# A minibinder at the strands of a bacterial ABC transporter

The target was the ATPase and permease component of a bacterial ABC-type multidrug transport system, or possibly one domain of it. The site was a largely hydrophobic set of strands bordered by loops and helices. The 69-residue starting binder hydrogen-bonded one strand to the target's backbone and laid its helices alongside.

Target sequence: MRDSFSYVFQEVFLFSNSVETNIAFSAPEIDDFYIEKAAKDAQAHDFIMELSEKYQTVVGERGLGLSGGQKQRVSIARALLKNAPVLVLDDSTSALDMGTEKKLLKTIKEDYPEKSVLISAHRMSSLVDCDEIIYMQNGKIVERGTFEELMKAGGHFAKVYEIQENQRKSAIDYEHLSSGTEEVFYG

Starting binder: MKLDEILEKFAKKGFSEPVVLSFINKEKMEKFDKPEYKELMAIFIKMFKITSKKGKKFKEEFFKELEKL

Computed backbone of the complex, before any changes:
């Protein structure tokens, strides 16, 4: 029962060890095939293969510093390999570009249909393909439904989405500024 | 324990700021045993970063009750 959850933390921590060891933490003797599959499904394989030592590259505090998005994807690969029935994503895709995030969530939904996924995300556009979205405020569940249903209702969720889309459009107008990624706003 | 009951109980006690929570394949977590419920509540407390005085008191009382089970 303790292994019912794979939890991906908002603040990613990687051990001072190889990428391979970080991904296979829960199953240290697992076949490399499964490590590579988890990394591919987490959208991490391509950047790992560009590292000088690939999966043997040492990362973490005493090794190579990965970007926030690279750390997120390694952490998700670790969680997928653990293969718990419930996967929890705690703001763990926020450093990914929108295209990579969409592909990641689609892959999990389609290739891990036996898993239930619980997502806390700041970017509302990430939730388009979720089966249910719950908007909670002031100790209450205020709205619930699919993305389409919440947008049609025009309530709190839809207004937050519109604010984020306006901010994203403004960020495009200032594309030479240092923060090139979309910003998610929590109220 | 059903997920909806857990969410409603937690929402009533903990939130001062808006939170969005989303699901894929929710039906596979419709029921939880006692250890799973305890772990899920700990996860929610972490995810929602409860800062209100009521929320912090609720967290303390909730974990005390769980320790008795």
């Amino acid at each position: 029962m303790r292994d019912s959850f794979s939890y991906v933390f908002q603040e990613v921590f990687l051990f001072s060890n190889s990428v391979e060891t970080n991904i296979a933490f829960s199953a240290p003797e697992i076949d490399d095939f499964y490590i590579e599959k988890a990394a591919k499904d987490a959208q991490a394989h391509d950047f790992i293969m560009e590292l000088s030592e690939k999966y043997q590259t040492v990362v973490g505090e005493r090794g190579l510093g990965l970007s926030g998005g690279q750390k997120q994807r390694v952490s998700i690969a670790r969680a997928l390999l653990k293969n718990a029935p419930v996967l929890v994503l705690d703001d763990s895709t926020s450093a990914l570009d929108m295209g990579t995030e969409k592909k990641l969530l689609k892959t999990i939904k389609e290739d891990y249909p036996e898993k239930s996924v619980l997502i806390s995300a700041h970017r509302m556009s990430s939730l388009v393909d979720c089966d249910e979205i719950i908007y909670m405020q002031n100790g209450k569940i205020v709205e619930r439904g699919t993305f389409e249903e919440l947008m049609k209702a025009g309530g709190h969720f839809a207004k937050v989405y519109e604010i984020q889309e306006n901010q994203r459009k403004s960020a495009i107008d200032y594309e030479h500024l240092s923060s090139g990624t979309e910003e998610v706003f929590y109220g | 324990m059903k997920l909806d009951e857990i969410l409603e109980k937690f929402a009533k006690k903990g939130f001062s700021e808006p939170v969005v929570l989303s699901f894929i394949n929710k039906e596979k977590m419709e029921k939880f045993d006692k250890p799973e419920y305890k772990e899920l509540m700990a996860i929610f407390i972490k995810m929602f970063k409860i800062t209100s005085k009521k929320g912090k008191k609720f967290k303390e009382e909730f974990f005390k009750e769980l320790e008795k089970l």

All structures were computer models, and all effects on binding were predicted from them, not measured. In each round, a script made one or two swaps in the current lead, initially the starting binder.

## Round 1: E36K and F44Y

Binder E36 hydrogen-bonded to target S4 and touched F5, while binder F44 rested against target L118. The variant was a poorer predicted binder and was dropped. No reliable complex emerged, so either the charge reversal or a hydroxyl in hydrophobic surroundings could have been responsible.

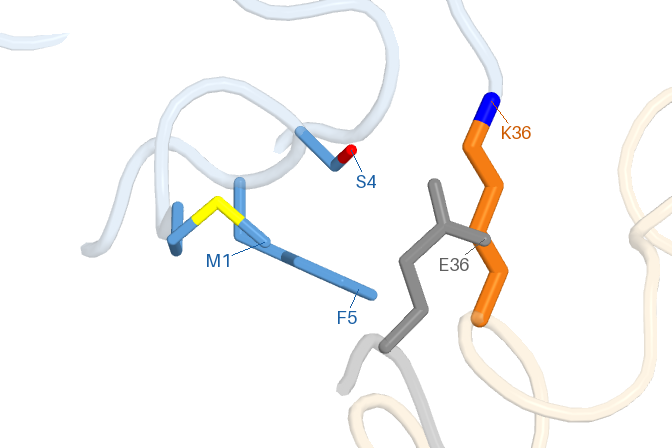
E36K near target S4 and F5, with the old side chain gray, the new one orange and target residues blue. Dashes in these pictures mark polar contacts in a single prediction; the discussion ignores those that don't recur across predictions.

## Round 2: S22N and K46V

Binder S22, in the strand, made a backbone hydrogen bond with target I119 and lay against L127 and C130. Binder K46 grazed target Y7 and F9. The pair was predicted to destabilize the complex greatly. The binder's placement became uncertain, perhaps because asparagine needed more room than serine.

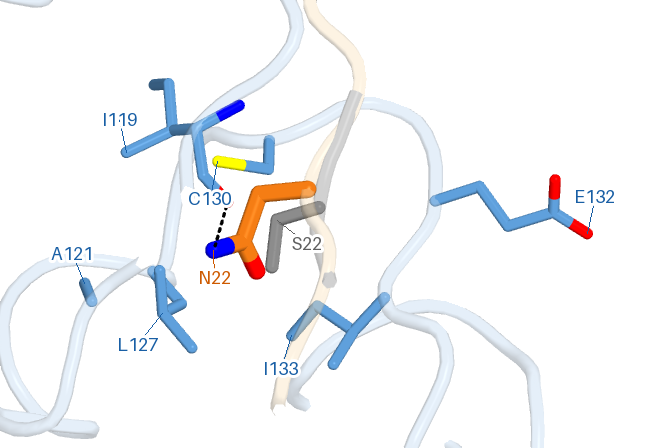
S22N beside target I119, L127 and C130.

## Round 3: S22I and M29Y

These swaps replaced the same serine and binder M29, a second-helix residue touching target V86 and S116. The design underperformed badly in silico and gave no trustworthy arrangement. Both swaps added bulk, so crowding was plausible at either site.

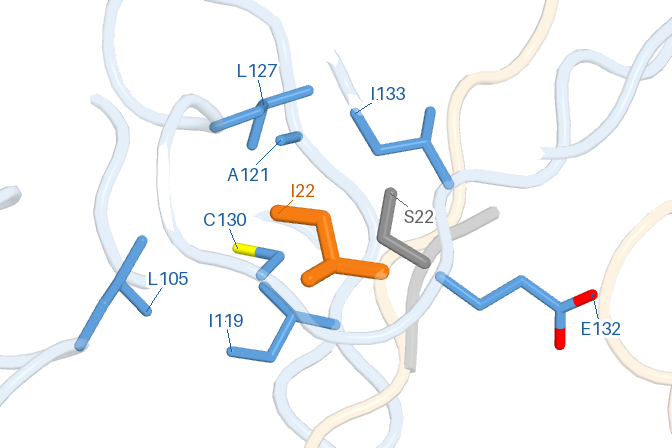
S22I among target I119, L127, C130 and I133.

## Round 4: L7F and N25Q

Binder L7 brushed target I134 and I141. Binder N25 hydrogen-bonded to the backbone of target P113 and K115, and through its own backbone to S116 and D131. Together the swaps were expected to hurt, and the starting binder remained the current lead. The model could not settle on a complex; glutamine's extra carbon may have misplaced the amide.

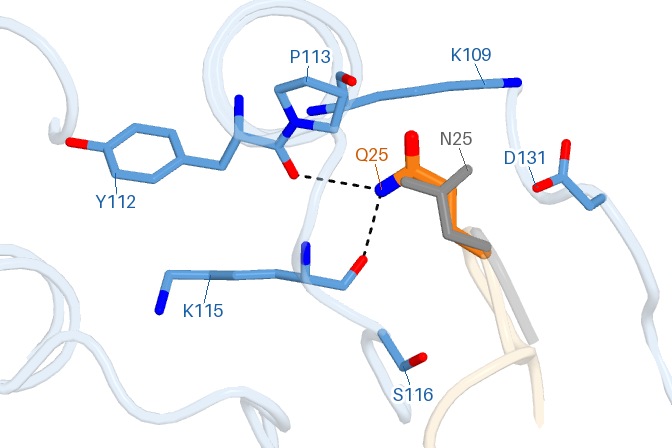
N25Q near target P113, K115, S116 and D131.

## Round 5: V20A and D33N

Binder V20 sat against target M124 and Y135, whereas the binder's loop residue D33 had no lasting contact. A poorer predicted binder resulted and was set aside. With no dependable model to inspect, lost hydrophobic contact at position 20 was only a likely explanation.

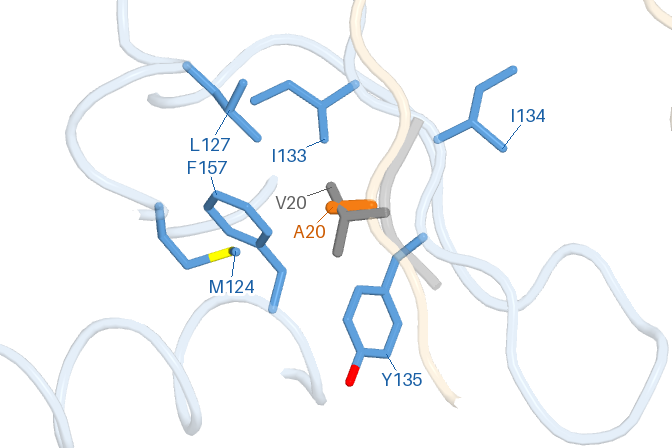
V20A facing target M124, L127, Y135 and F157.

## Round 6: A11D and S16T

Binder A11 touched target K140, and binder S16 skimmed target N138. Predicted binding was essentially unchanged, so the current lead stood. Binder D11 kept its contact and added a backbone hydrogen bond with target G139, while T16 remained marginal. These positions appeared to have some latitude.

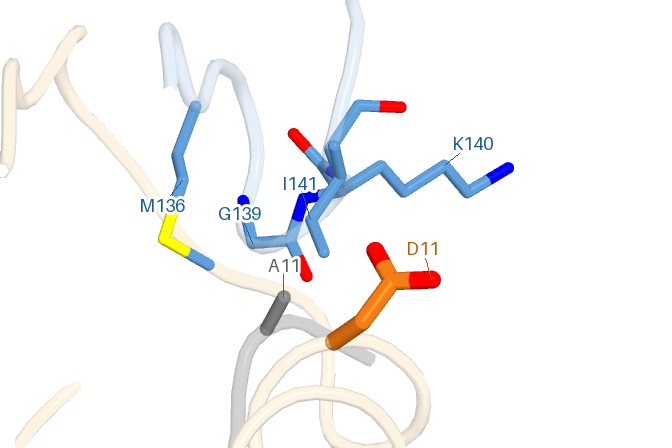
A11D beside target G139 and K140.

## Round 7: V19I and E36Q

Binder V19 met target M136 through both a backbone hydrogen bond and its side chain; binder E36 touched target S4 and F5. The variant outperformed in silico and became the current lead. Binder I19 kept both interactions, and Q36 kept the hydrogen bond to target S4 but left F5. Isoleucine may have covered the methionine better, or a neutral amide may have suited position 36, where lysine had been part of a losing pair.

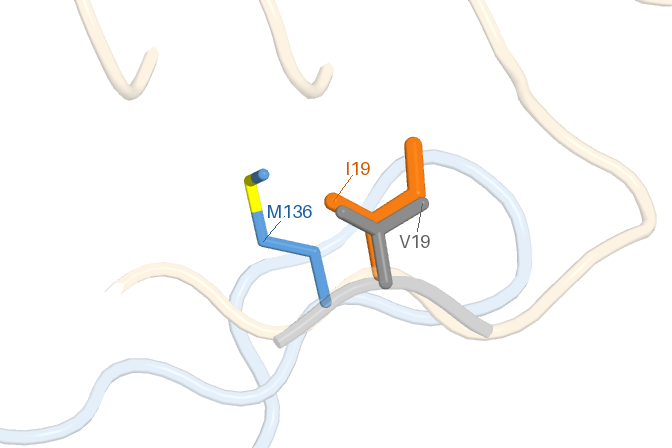
V19I against target M136.

## Round 8: P18N and M29Q

Binder P18, just before the strand, lay against target Y135 and Q137, and binder M29 reached target V86, S116 and L118. The swaps were expected to hurt severely and were discarded. No convincing complex formed. Losing proline's rigidity could have mattered, as could losing methionine's flexible, nonpolar chain, which neither glutamine nor the earlier tyrosine reproduced.

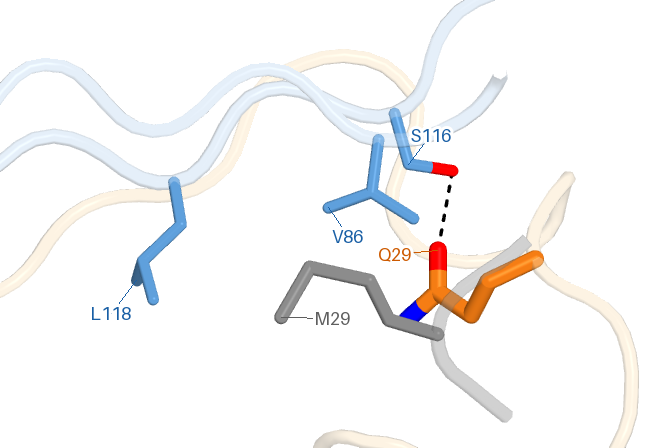
M29Q near target V86, S116 and L118.

## Round 9: F32L and L69E

Binder F32 touched target F5 from a loop, while the binder's terminal L69 had no regular partner. This pair was predicted to stabilize the complex and was carried forward. Neither new residue held a target contact, but binder L7 and A11 now reached target M136. The benefit may have been indirect, through a resettling of the binder.

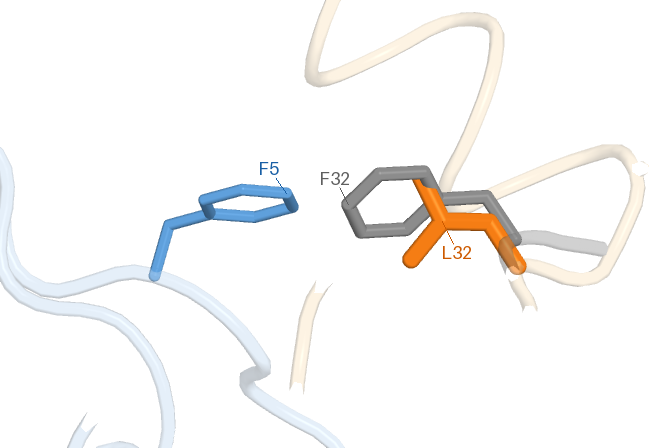
F32L near target F5.

## Round 10: K12H and I24H

Binder K12 only grazed target G139. Binder I24 shared a backbone hydrogen bond with target V117 and nestled among K109, V117, I119 and C130. The design underperformed in silico and was not kept. Binder H12 stayed peripheral, while H24 retained the hydrogen bond but lost target I119 and C130. A flat, polar ring probably filled this hydrophobic recess less well.

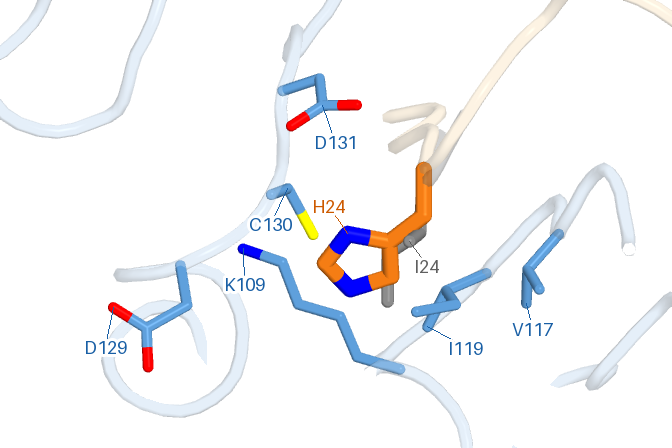
I24H among target K109, V117, I119 and C130.

## Round 11: I6F

Binder I6, in the first helix, had no persistent target contact. The lone swap gave a better predicted binder, which became the current lead. F6 also stayed clear of the target, but hydrogen bonds appeared from binder S22, K28 and M29 to target I119, E114 and S116, respectively. The ring may have adjusted the binder's internal packing, though the contacts did not establish this.

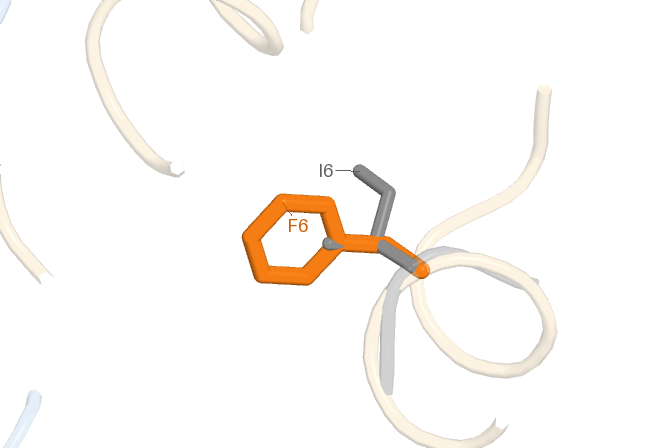
I6F, with no target residue close enough to be drawn.

## Round 12: L40V

Binder L40, in the third helix, leaned on target F5. This single swap was predicted to destabilize the complex strongly and was rejected. Binder V40 touched target V86 instead, and binder I19 lost its side-chain contact with target M136. Valine, shorter and less suited to helices, probably shifted the fit well beyond its own position.

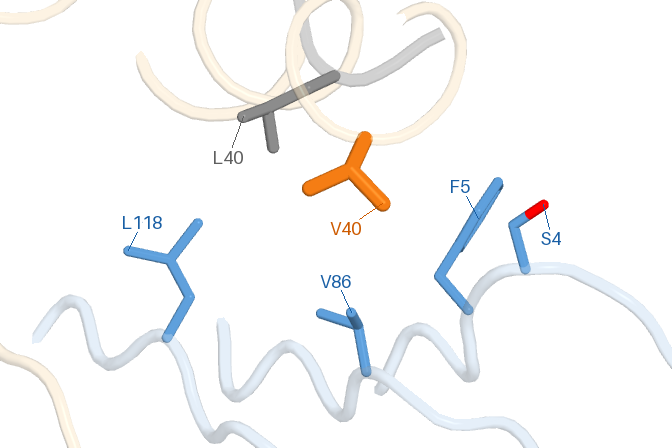
L40V near target F5, V86 and L118.

## Round 13: G14N and I19L

Binder G14 lightly touched target G139, and binder I19 engaged target M136. The variant performed about equally in silico, leaving the current lead in place. Binder N14 had no stable contact, while L19 preserved both interactions with target M136. Either aliphatic isomer seemed able to serve there.

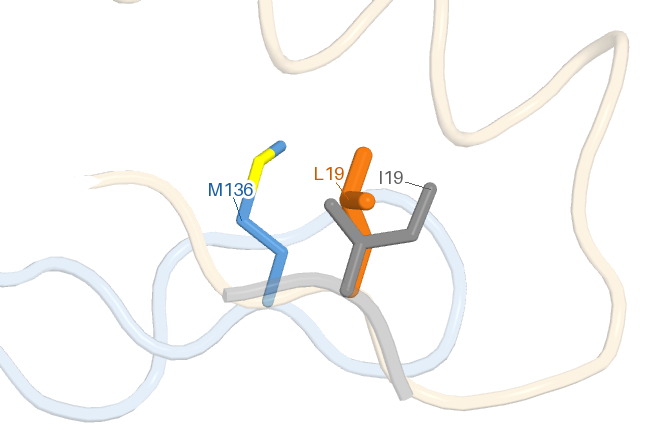
I19L against target M136.

## Round 14: L7S and V20Y

Binder L7 by now rested on target M136, and binder V20 on target M124 and Y135. The result was a far poorer predicted binder and was dropped. Binder S7 hydrogen-bonded to the backbone of target G139, and Y20 additionally reached target F157. However, binder residues 7, 10, 11 and 19 all lost their side-chain contacts with target M136, which probably outweighed those gains.

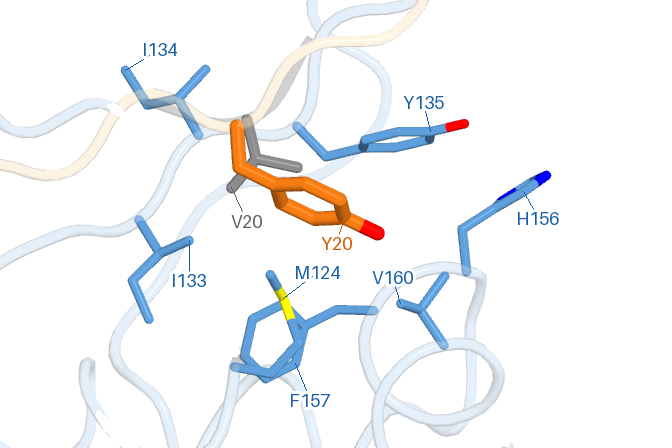
V20Y among target M124, Y135 and F157.

## Round 15: S22G and A42E

Binder S22 hydrogen-bonded to target I119 and touched L127, C130 and I133; binder A42 had no consistent contact. The swaps were expected to help, and both were kept. Binder G22 retained only the backbone hydrogen bond, E42 stayed off the target, and binder L21 gained target S120. Removing the side chain may have let the strand sit closer, consistent with the losses involving asparagine and isoleucine, although no round changed position 22 alone.

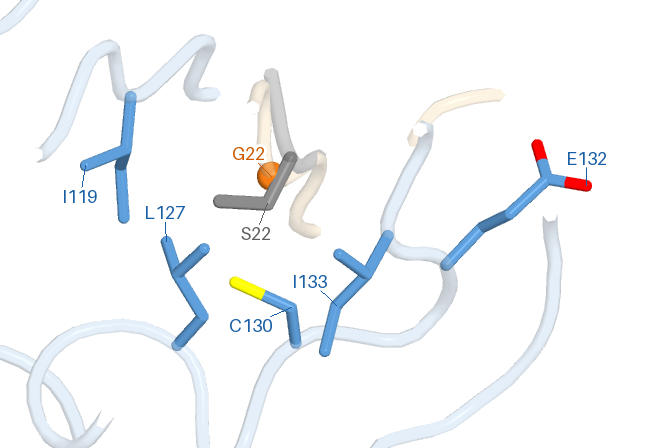
S22G beside target I119, L127, C130 and I133.

## The resulting design

The best design came from round 15 and carried I6F, V19I, S22G, F32L, E36Q, A42E and L69E. It was a far better predicted binder than the start, with a confidently modelled interface.

Final binder: MKLDEFLEKFAKKGFSEPIVLGFINKEKMEKLDKPQYKELMEIFIKMFKITSKKGKKFKEEFFKELEKE

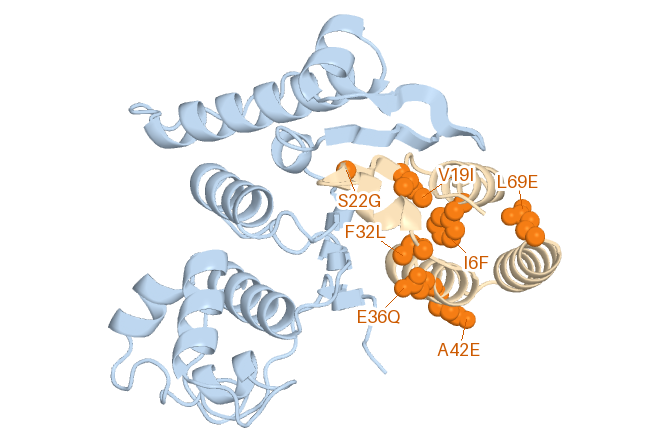
The final complex, with the target pale blue, the binder pale orange and side chains that differ from the start as orange spheres.

## What the target wanted

The predictions favored a binder strand, residues 19–24, hydrogen-bonded to the backbone of target V117, I119, D131, E132, I134 and M136. Along it they favored isoleucine or leucine at 19, valine at 20, glycine at 22 and isoleucine at 24, with L21 and F23 covering target L118.

Around the strand, the preferred design enclosed target M136 with binder L7, F10 and A11, and kept binder M29 against target V86 and L40 against target F5. Binder N25 and Q36 supplied hydrogen bonds, while binder D4 and K26 formed salt bridges with target R144 and E132, respectively. Phenylalanine at binder position 6 was favored despite lying off the interface.

The clearest predicted liability was shortening binder L40 to valine. Paired swaps also argued, less directly, against bulk at 22, histidine at 24, replacing M29, resizing V20 or uncovering target M136.